The target is a YugN-like family protein from Paenibacillus.

Target sequence: MIIDDSGLKGLQAELADLDESSEKLGFVRWQWEYYRATYDLKIEDQPNREDYFLRINTRAVEGKLENPSAVLAVEDVYIGRASFPHGLDYESPIPDAILKSAKQKLAALKQLLA

Starting antibody Fv, with each chain numbered sequentially: VH: QVQLLESGAVLARPGTSVKISCKASGFRFLLYWIHWVKQRPGQGLEWIGGNNAGRGITMYDPKFQGRVTITADTSTSTVFMELSSLRSEDTAVYYCARLGSRRDQYWGQGTLVTVSS VL: DIQMTQSPSSLSASVGDRVTITCKASQDLYGFLSWYQQKPEKAPKSLIYYADDLEDGVPSRFSGSGSGTDYTLTISSLQPEDFATYYCLQTYSFPWTFGGGTKVEIK

Backbone model:
Amino acid sequence: MIIDDSGLKGLQAELADLDESSEKLGFVRWQWEYYRATYDLKIEDQPNREDYFLRINTRAVEGKLENPSAVLAVEDVYIGRASFPHGLDYESPIPDAILKSAKQKLAALKQLLA
Amino acid sequence: QVQLLESGAVLARPGTSVKISCKASGFRFLLYWIHWVKQRPGQGLEWIGGNNAGRGITMYDPKFQGRVTITADTSTSTVFMELSSLRSEDTAVYYCARLGSRRDQYWGQGTLVTVSS
Amino acid sequence: DIQMTQSPSSLSASVGDRVTITCKASQDLYGFLSWYQQKPEKAPKSLIYYADDLEDGVPSRFSGSGSGTDYTLTISSLQPEDFATYYCLQTYSFPWTFGGGTKVEIK
């Protein structure tokens, strides 16, 4: 599921600032190349024994991701159900409470970067 | 090194306008909000508004929104604040600042605006 | 708009005293509160961001705490250079609002 109303799409920040702000909210950065990273947040649905991941996709618009002064642009924001061993299921419905929690974290990140 | 350099002190008459500037250097101007803060003599700090030039967004405190205009020139990394219909209570020091909930906040040196007949 | 009530408005203290300054918000700030120090005829200086994070170069005797609507700045052992006016700022929502300030004076 894409979260279109996050207000984050197109936001640009230095890698160091985005790392610090996202880490305060529990995000973990994943990177497999020099120009792209995701910031992932695990959201647990303990009553239903399901885990969801909120994923913020980014790309470098200036420099490489080994440099703290690189500039990242936020692309799409996704939320998906964890589907072991198959990764993320972006097609299954997201419970309202989980989506609300995700949107609160996105709003907080936006405010940290203001 | 980060610097916010404000324009010089202004002496103005009531009913006129003033435009003051804040030139940013030492950081990527388009990535940050620049805010304006008023301090009357012997008084506290008061937020006026802020501008994010990279996103083209400006926000104002409603108390000022009819008389204050904040603009930016991205080619010179400069933010401006224009205050119109000046009154004696507009006599204050006006700071530009990089503020927020993140580390590495910075303040300009302040611009004294004096409004007198 | 978020109302910020800062207390006390002034206090007198001696070198070595523990000083506490409080800001109360009219609604939950979720940690979006910063603290500033201002000496006469000087620009403010940033001390603490995001409720309890110390800016680089700020002495460890300064600390921030609190959550929800109640936030505190503490100076654990007041030094001569700490006599100043202190302000909080909520950064949770626009318009941003400062507390009224606390003047810390020598006793």

All structures and binding effects described here are inferred by computation, and none has been measured.

## Candidate 1

Heavy-chain Leu31Phe and Leu99Arg are combined with light-chain Thr91Ile and Tyr92Asp. The candidate is predicted to bind far more weakly than the starting design.

Originally, heavy-chain Leu31 in CDR-H1 rests on target Gln12, Ala13, Glu14 and Val71, while Leu99 in CDR-H3 grazes target Ala114. Light-chain Thr91 and Tyr92 in CDR-L3 hydrogen-bond through their backbones to target Gln111. The edits add bulk and charge, but the model cannot place the variant reliably, so the cause is unresolved.

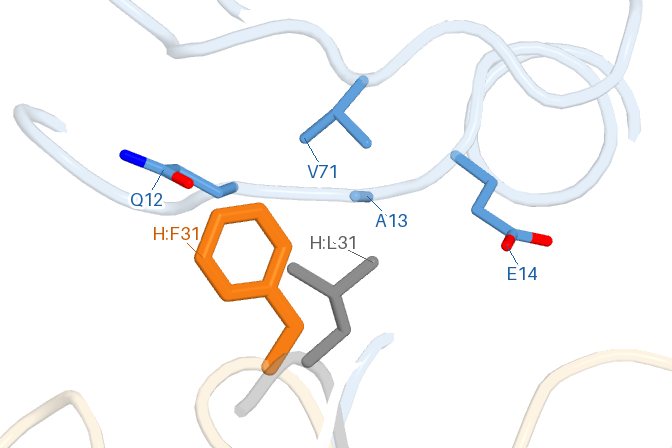
Heavy-chain Leu31Phe is overlaid on the earlier pose beside target Gln12, Ala13, Glu14 and Val71, with the old side chain gray, the new one orange and the target blue. Only one of the repeated predictions is pictured each time, with dashes for its possible hydrogen bonds; the text counts only contacts that most of the models share.

## Candidate 2

The edits are heavy-chain Leu31Ser and Arg103His with light-chain Asp53Gln and Tyr92Phe. Against the starting design, they are expected to hurt badly.

Heavy-chain Arg103 in CDR-H3 normally forms a salt bridge with target Glu20, and light-chain Asp53 in CDR-L2 forms one with target Lys24, on the same helix. Glutamine and a mostly neutral histidine would give up that charge pairing, while serine offers less nonpolar surface than leucine. These are plausible costs, though no dependable complex emerges to separate them.

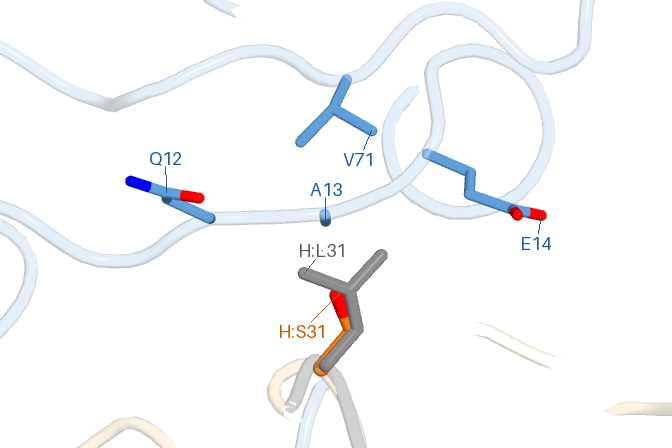
Heavy-chain Leu31Ser is overlaid on the earlier pose near target Gln12, Ala13, Glu14 and Val71.

## Candidate 3

Light-chain Phe32Leu and Tyr92Leu together are computed to be strongly favorable relative to the start.

Like the phenylalanine, light-chain Leu32 in CDR-L1 lies against Ala108, Gln111 and Leu112 on the target's C-terminal helix. Leu92 keeps the backbone hydrogen bond to target Gln111. Elsewhere, heavy-chain Tyr32 gains a hydrogen bond to target Glu14 and light-chain Trp96 reaches target Ala114, while heavy-chain Leu31 and Arg102 lose packing with target Ala13 and Leu112, respectively. Smaller side chains may let the antibody settle more comfortably. Both edits carry forward in the best design so far.

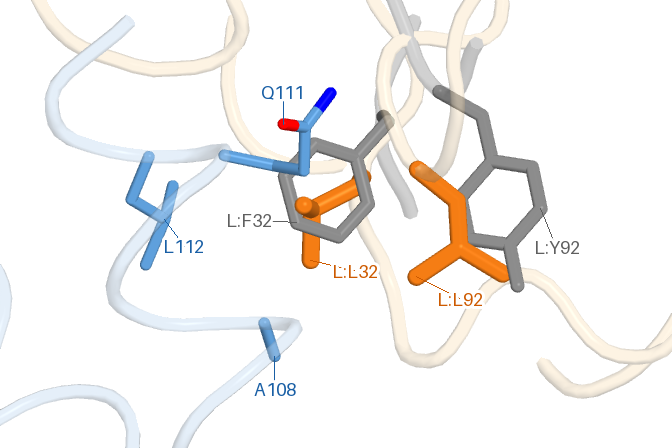
Light-chain Phe32Leu and Tyr92Leu are shown with target Ala108, Gln111 and Leu112.

## Candidate 4

Heavy-chain Leu31Ile and Trp33Phe accompany light-chain Tyr30Lys and Leu32Arg. The set is predicted to be severely damaging compared with the best design so far.

Beforehand, heavy-chain Trp33 covers target Ala114 and light-chain Tyr30 hydrogen-bonds to target Gln104. The heavy-chain edits reshape nonpolar contacts, and the light-chain edits bring positive charge toward the helix carrying target Lys105. Arginine may suit the Ala108 and Leu112 surface poorly, but the variant's position is too uncertain to tell.

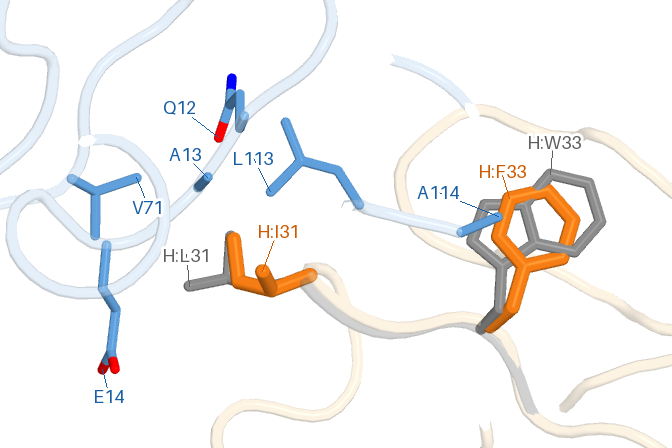
Heavy-chain Leu31Ile and Trp33Phe are overlaid on the earlier pose, with target residues including Gln12, Glu14, Val71 and Ala114.

## Candidate 5

With heavy-chain Arg28Asn alone, the antibody is predicted to bind more weakly than the best design so far.

This CDR-H1 arginine forms salt bridges with target Glu14 and Glu62, hydrogen-bonds to the backbone of target Ser69 and leans on target Val71. Asparagine only brushes Glu62 and Val71. It probably lacks both the reach and the charge for this acidic patch.

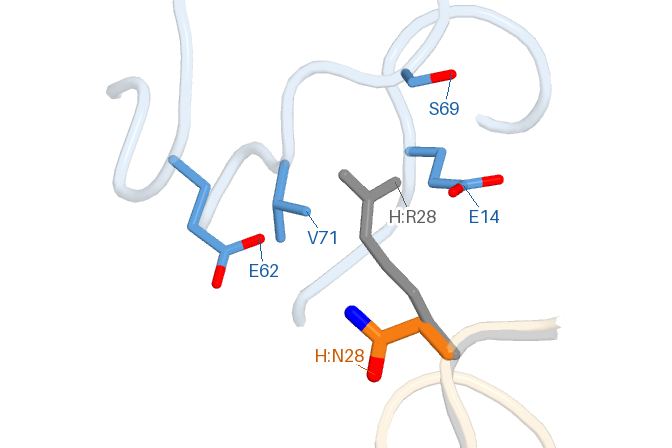
Heavy-chain Arg28Asn is shown with target Glu14, Glu62, Ser69 and Val71.

## Candidate 6

The single edit light-chain Asp53Trp is computed to be highly unfavorable.

It replaces the salt-bridge partner of target Lys24 with a large neutral ring, and the model no longer settles on a binding arrangement. Lost charge pairing is a likely contributor, although the ring's bulk may also matter.

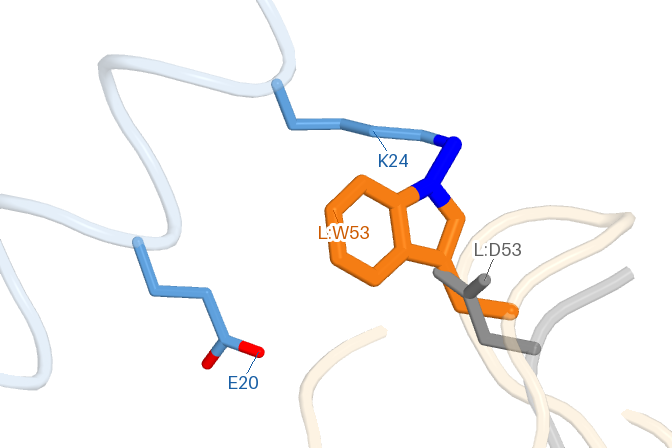
Light-chain Asp53Trp is shown near target Glu20 and Lys24.

## Candidate 7

Pairing light-chain Leu32Asn with Asp53Phe is expected to hurt considerably.

Asparagine puts a polar amide where leucine meets target Ala108 and Leu112, and phenylalanine cannot form the salt bridge to target Lys24. Either could be costly, and there is no trustworthy structure to distinguish them.

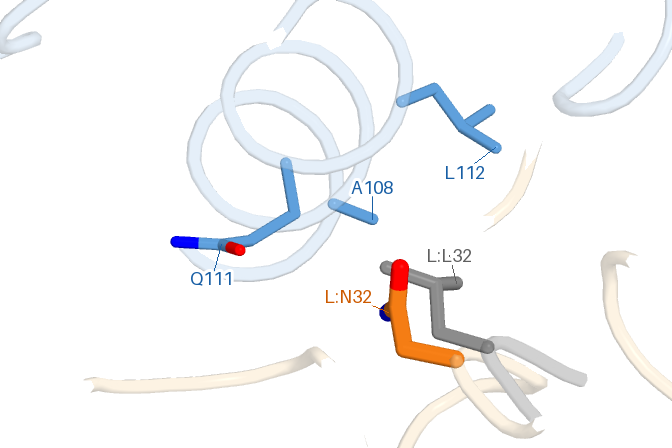
Light-chain Leu32Asn is shown with target Ala108, Gln111 and Leu112.

## Candidate 8

Light-chain Thr91Ser is predicted to be advantageous over the best design so far.

Threonine's backbone hydrogen bond to target Gln111 gives way to a faint contact, and heavy-chain Arg102 loses its hydrogen bonds to the backbone of target Leu112 and Leu113. The contacts therefore do not explain the gain from removing a methyl group. Ser91 is carried forward.

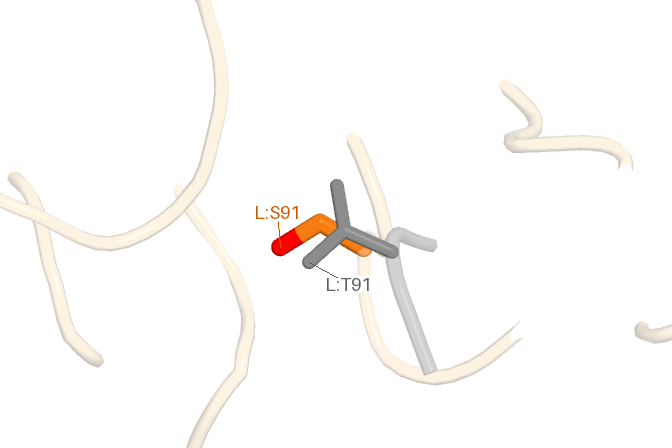
Light-chain Thr91Ser is shown with no target residue near enough to be drawn.

## Candidate 9

Light-chain Leu32Tyr and Phe94Trp yield a candidate that is predicted to bind more weakly than the best design so far.

Tyrosine keeps the packing with target Gln111 and Leu112, adds target Ala108 and hydrogen-bonds to its backbone. At position 94 in CDR-L3, contact moves from target Gln111 to Ala114. Heavy-chain Arg102 regains its bond to the target Leu113 backbone.

However, heavy-chain Leu31 and Tyr32 lose contact with target Glu14, light-chain Tyr50 loses its bond to the target Lys24 backbone, and light-chain Asp53 comes close to the like-charged target Glu20. The larger rings may gain local contacts at the expense of the overall fit.

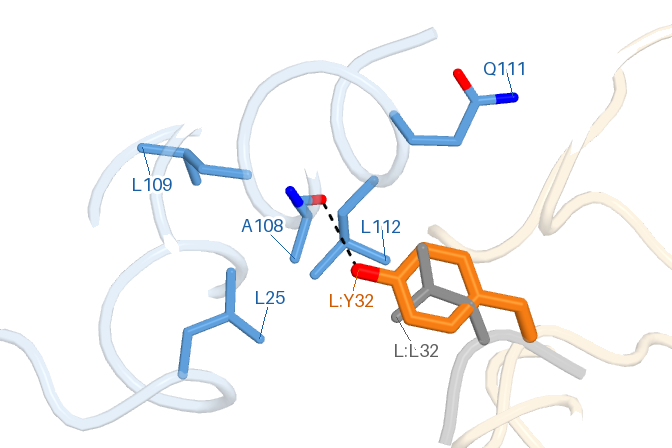
Light-chain Leu32Tyr is shown among target residues including Leu25, Ala108, Gln111 and Leu112.

## Candidate 10

Light-chain Leu32Gly is tried with Trp96Tyr, and the pair is predicted to be very damaging.

Glycine has no side chain to cover target Gln111 and Leu112, and it makes no lasting contact. Tyrosine at 96 in CDR-L3 only skims target Ala114, where tryptophan packed. Heavy-chain Arg102 gains contacts with target Leu112 and Leu113, apparently too little to replace the lost surface.

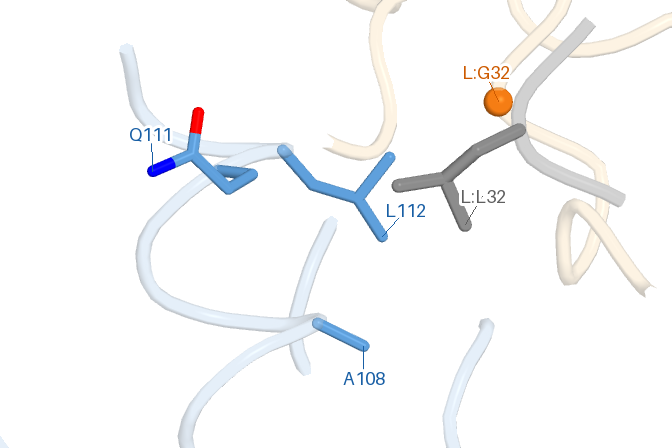
Light-chain Leu32Gly is shown with target Ala108, Gln111 and Leu112.

## Candidate 11

Heavy-chain Arg55Gln with light-chain Asp53Trp is computed to be unfavorable.

Arg55 in CDR-H2 hydrogen-bonds to the backbone of target Gly7 and Lys9 and rests against target Leu11. The shorter glutamine retains just a slight contact with Leu11. Trp53 hardly engages target Lys24, although light-chain Tyr49 now lies against that lysine. Both edits remove polar interactions. The contacts do not show why the predicted penalty is milder than for Asp53Trp alone, which was tried before Ser91 was present.

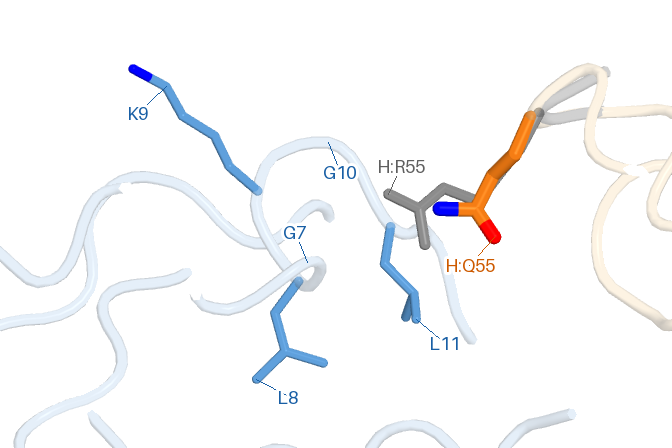
Heavy-chain Arg55Gln is shown beside target Gly7 through Leu11.

## Candidate 12

This candidate carries heavy-chain Arg102Gly and light-chain Tyr50Val, Leu92Val and Phe94Glu. It is predicted to bind much more weakly than the best design so far.

Before the edits, heavy-chain Arg102 in CDR-H3 links target Asp17, through a salt bridge, with target Leu113. Light-chain Tyr50 in CDR-L2 similarly spans target Lys24 and Leu112, while Leu92 and Phe94 meet target Gln111. Shortening the side chains that bridge the target's helices could be costly, but the variant cannot be positioned with confidence and no edit is isolated.

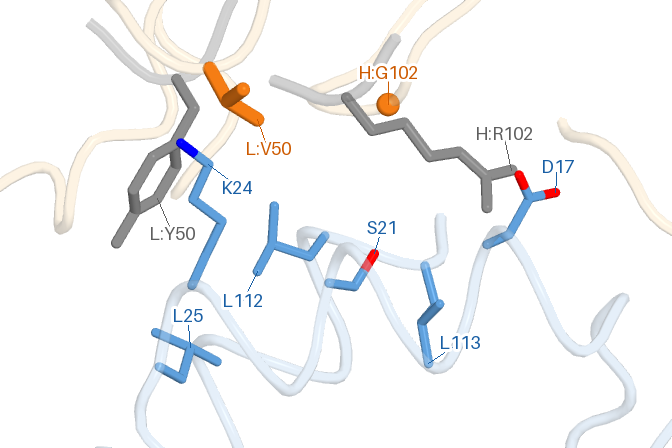
Light-chain Tyr50Val and heavy-chain Arg102Gly are shown with target residues including Asp17, Lys24, Leu112 and Leu113.

## Candidate 13

Together, heavy-chain Arg28Asn and light-chain Asp53Glu are expected to hurt.

Glutamate preserves the salt bridge to target Lys24 and adds packing against it. Asparagine again abandons the arginine's network, keeping only a marginal contact with target Glu62, and heavy-chain Arg102 loses its salt bridge to target Asp17. Arg28Asn is unfavorable alone and could account for this result, which leaves the value of Glu53 open.

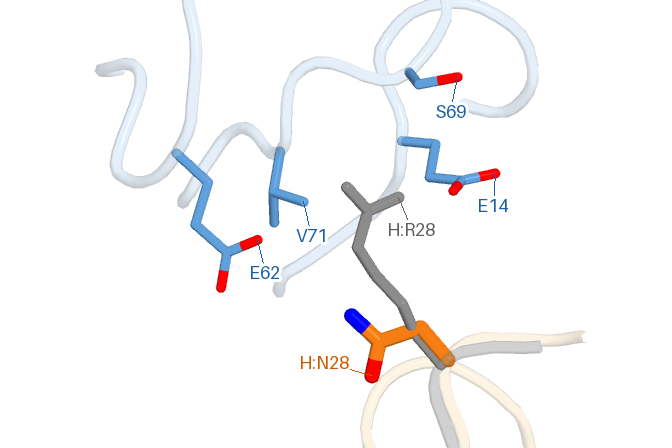
Heavy-chain Arg28Asn is shown with target Glu14, Glu62, Ser69 and Val71.

## Candidate 14

Heavy-chain Ser101Ala joins light-chain Tyr30Asp, Gly31Lys and Leu92Ala. The combination is expected to help relative to the best design so far.

In CDR-L1, light-chain Asp30 trades tyrosine's glancing contact with target Gln104 for a salt bridge to target Lys105. Lys31, like glycine, has no persistent target contact, and Ala92 loses the backbone bond to target Gln111. Heavy-chain Ala101 in CDR-H3 stays at the fringe of target Leu112.

Heavy-chain Arg102 recovers its bond to the target Leu112 backbone, while heavy-chain Tyr32 loses its bond to target Glu14. The new salt bridge is a plausible source of the gain, but it is not tested alone. All four edits carry forward.

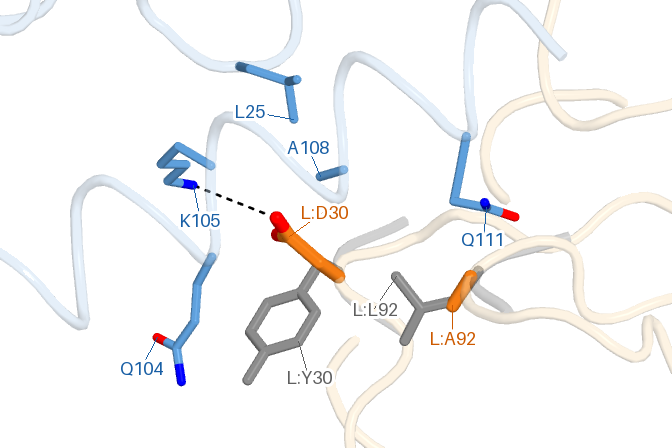
Light-chain Tyr30Asp and Leu92Ala are shown with target residues including Gln104, Lys105, Ala108 and Gln111.

## Candidate 15

Heavy-chain Arg28Lys is predicted to be tolerated, leaving binding about the same as in the best design so far.

Lysine keeps the salt bridges to target Glu14 and Glu62, the bond to the Ser69 backbone and the contact with Val71. Heavy-chain Tyr32 also regains its bond to target Glu14. Set beside asparagine, this suggests that length and positive charge matter more than arginine's particular head group. With no clear gain, Arg28 stays.

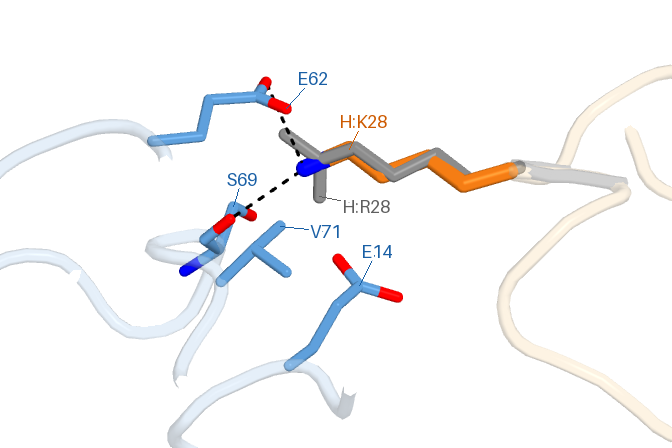
Heavy-chain Arg28Lys is shown with target Glu14, Glu62, Ser69 and Val71.

## Candidate 16

Light-chain Leu32Phe, which restores the starting residue, is computed to be strongly unfavorable.

Phenylalanine meets the same target Ala108, Gln111 and Leu112, but its surroundings change. Light-chain Asp30 loses its salt bridge to target Lys105, and Tyr50 loses its bond to the target Lys24 backbone. Heavy-chain Arg102 shifts its backbone partner from target Leu112 to Leu113, and light-chain Ser91 gains a backbone bond to target Gln111. The ring seems to fit less well and to disturb its neighbors, which supports a role for Phe32Leu in candidate 3.

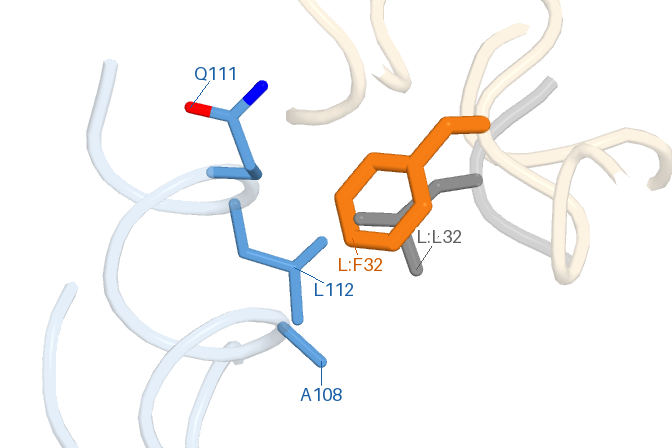
Light-chain Leu32Phe is shown with target Ala108, Gln111 and Leu112.

## The resulting design

Candidate 14 is the best overall. It has a confidently modelled interface and is predicted to bind far more tightly than the start. It carries heavy-chain Ser101Ala and light-chain Tyr30Asp, Gly31Lys, Phe32Leu, Thr91Ser and Tyr92Ala.

Final sequence: VH: QVQLLESGAVLARPGTSVKISCKASGFRFLLYWIHWVKQRPGQGLEWIGGNNAGRGITMYDPKFQGRVTITADTSTSTVFMELSSLRSEDTAVYYCARLGARRDQYWGQGTLVTVSS VL: DIQMTQSPSSLSASVGDRVTITCKASQDLDKLLSWYQQKPEKAPKSLIYYADDLEDGVPSRFSGSGSGTDYTLTISSLQPEDFATYYCLQSASFPWTFGGGTKVEIK

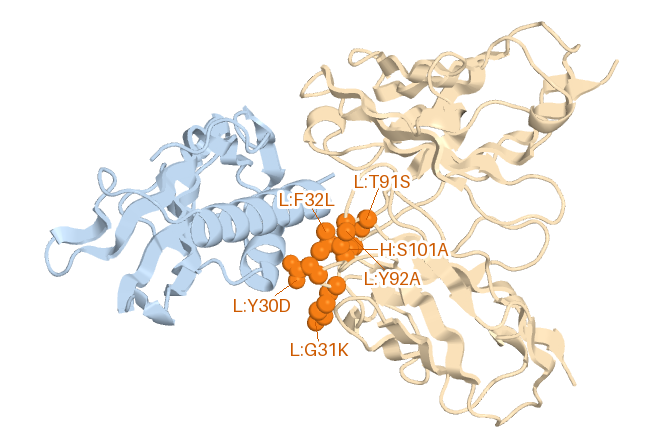
The whole final complex is shown with the target pale blue, the binder pale orange and the side chains that differ from the start as orange spheres.

## What the target wants

Against target Ala108, Gln111 and Leu112, the predictions favor a medium-sized aliphatic side chain, leucine, at light-chain 32. Phenylalanine is unfavorable there on its own, and tyrosine, glycine, asparagine and arginine appear only in unfavorable combinations. Nearby, serine is preferred to threonine at light-chain 91, and position 92 can be as small as alanine.

The predictions also favor matched charges. Heavy-chain 28 needs a long, positive side chain, arginine or lysine, for target Glu14 and Glu62. Light-chain 53 is best kept acidic opposite target Lys24, and aspartate at light-chain 30 pairs with target Lys105, though its individual benefit is unproven.

The best design also retains heavy-chain Arg55 for the backbone of target Gly7 and Lys9, Arg102 for Leu112 and Leu113, and Arg103 for Glu20. Heavy-chain Leu31 and Trp33 and light-chain Tyr50, Phe94 and Trp96 supply packing. These residues are changed only in groups, so the evidence for each is weaker.

The predictions argue against neutralizing salt-bridge partners, stripping side chains from the target's C-terminal helix, and placing an aromatic ring at light-chain 32, even when it makes additional contacts.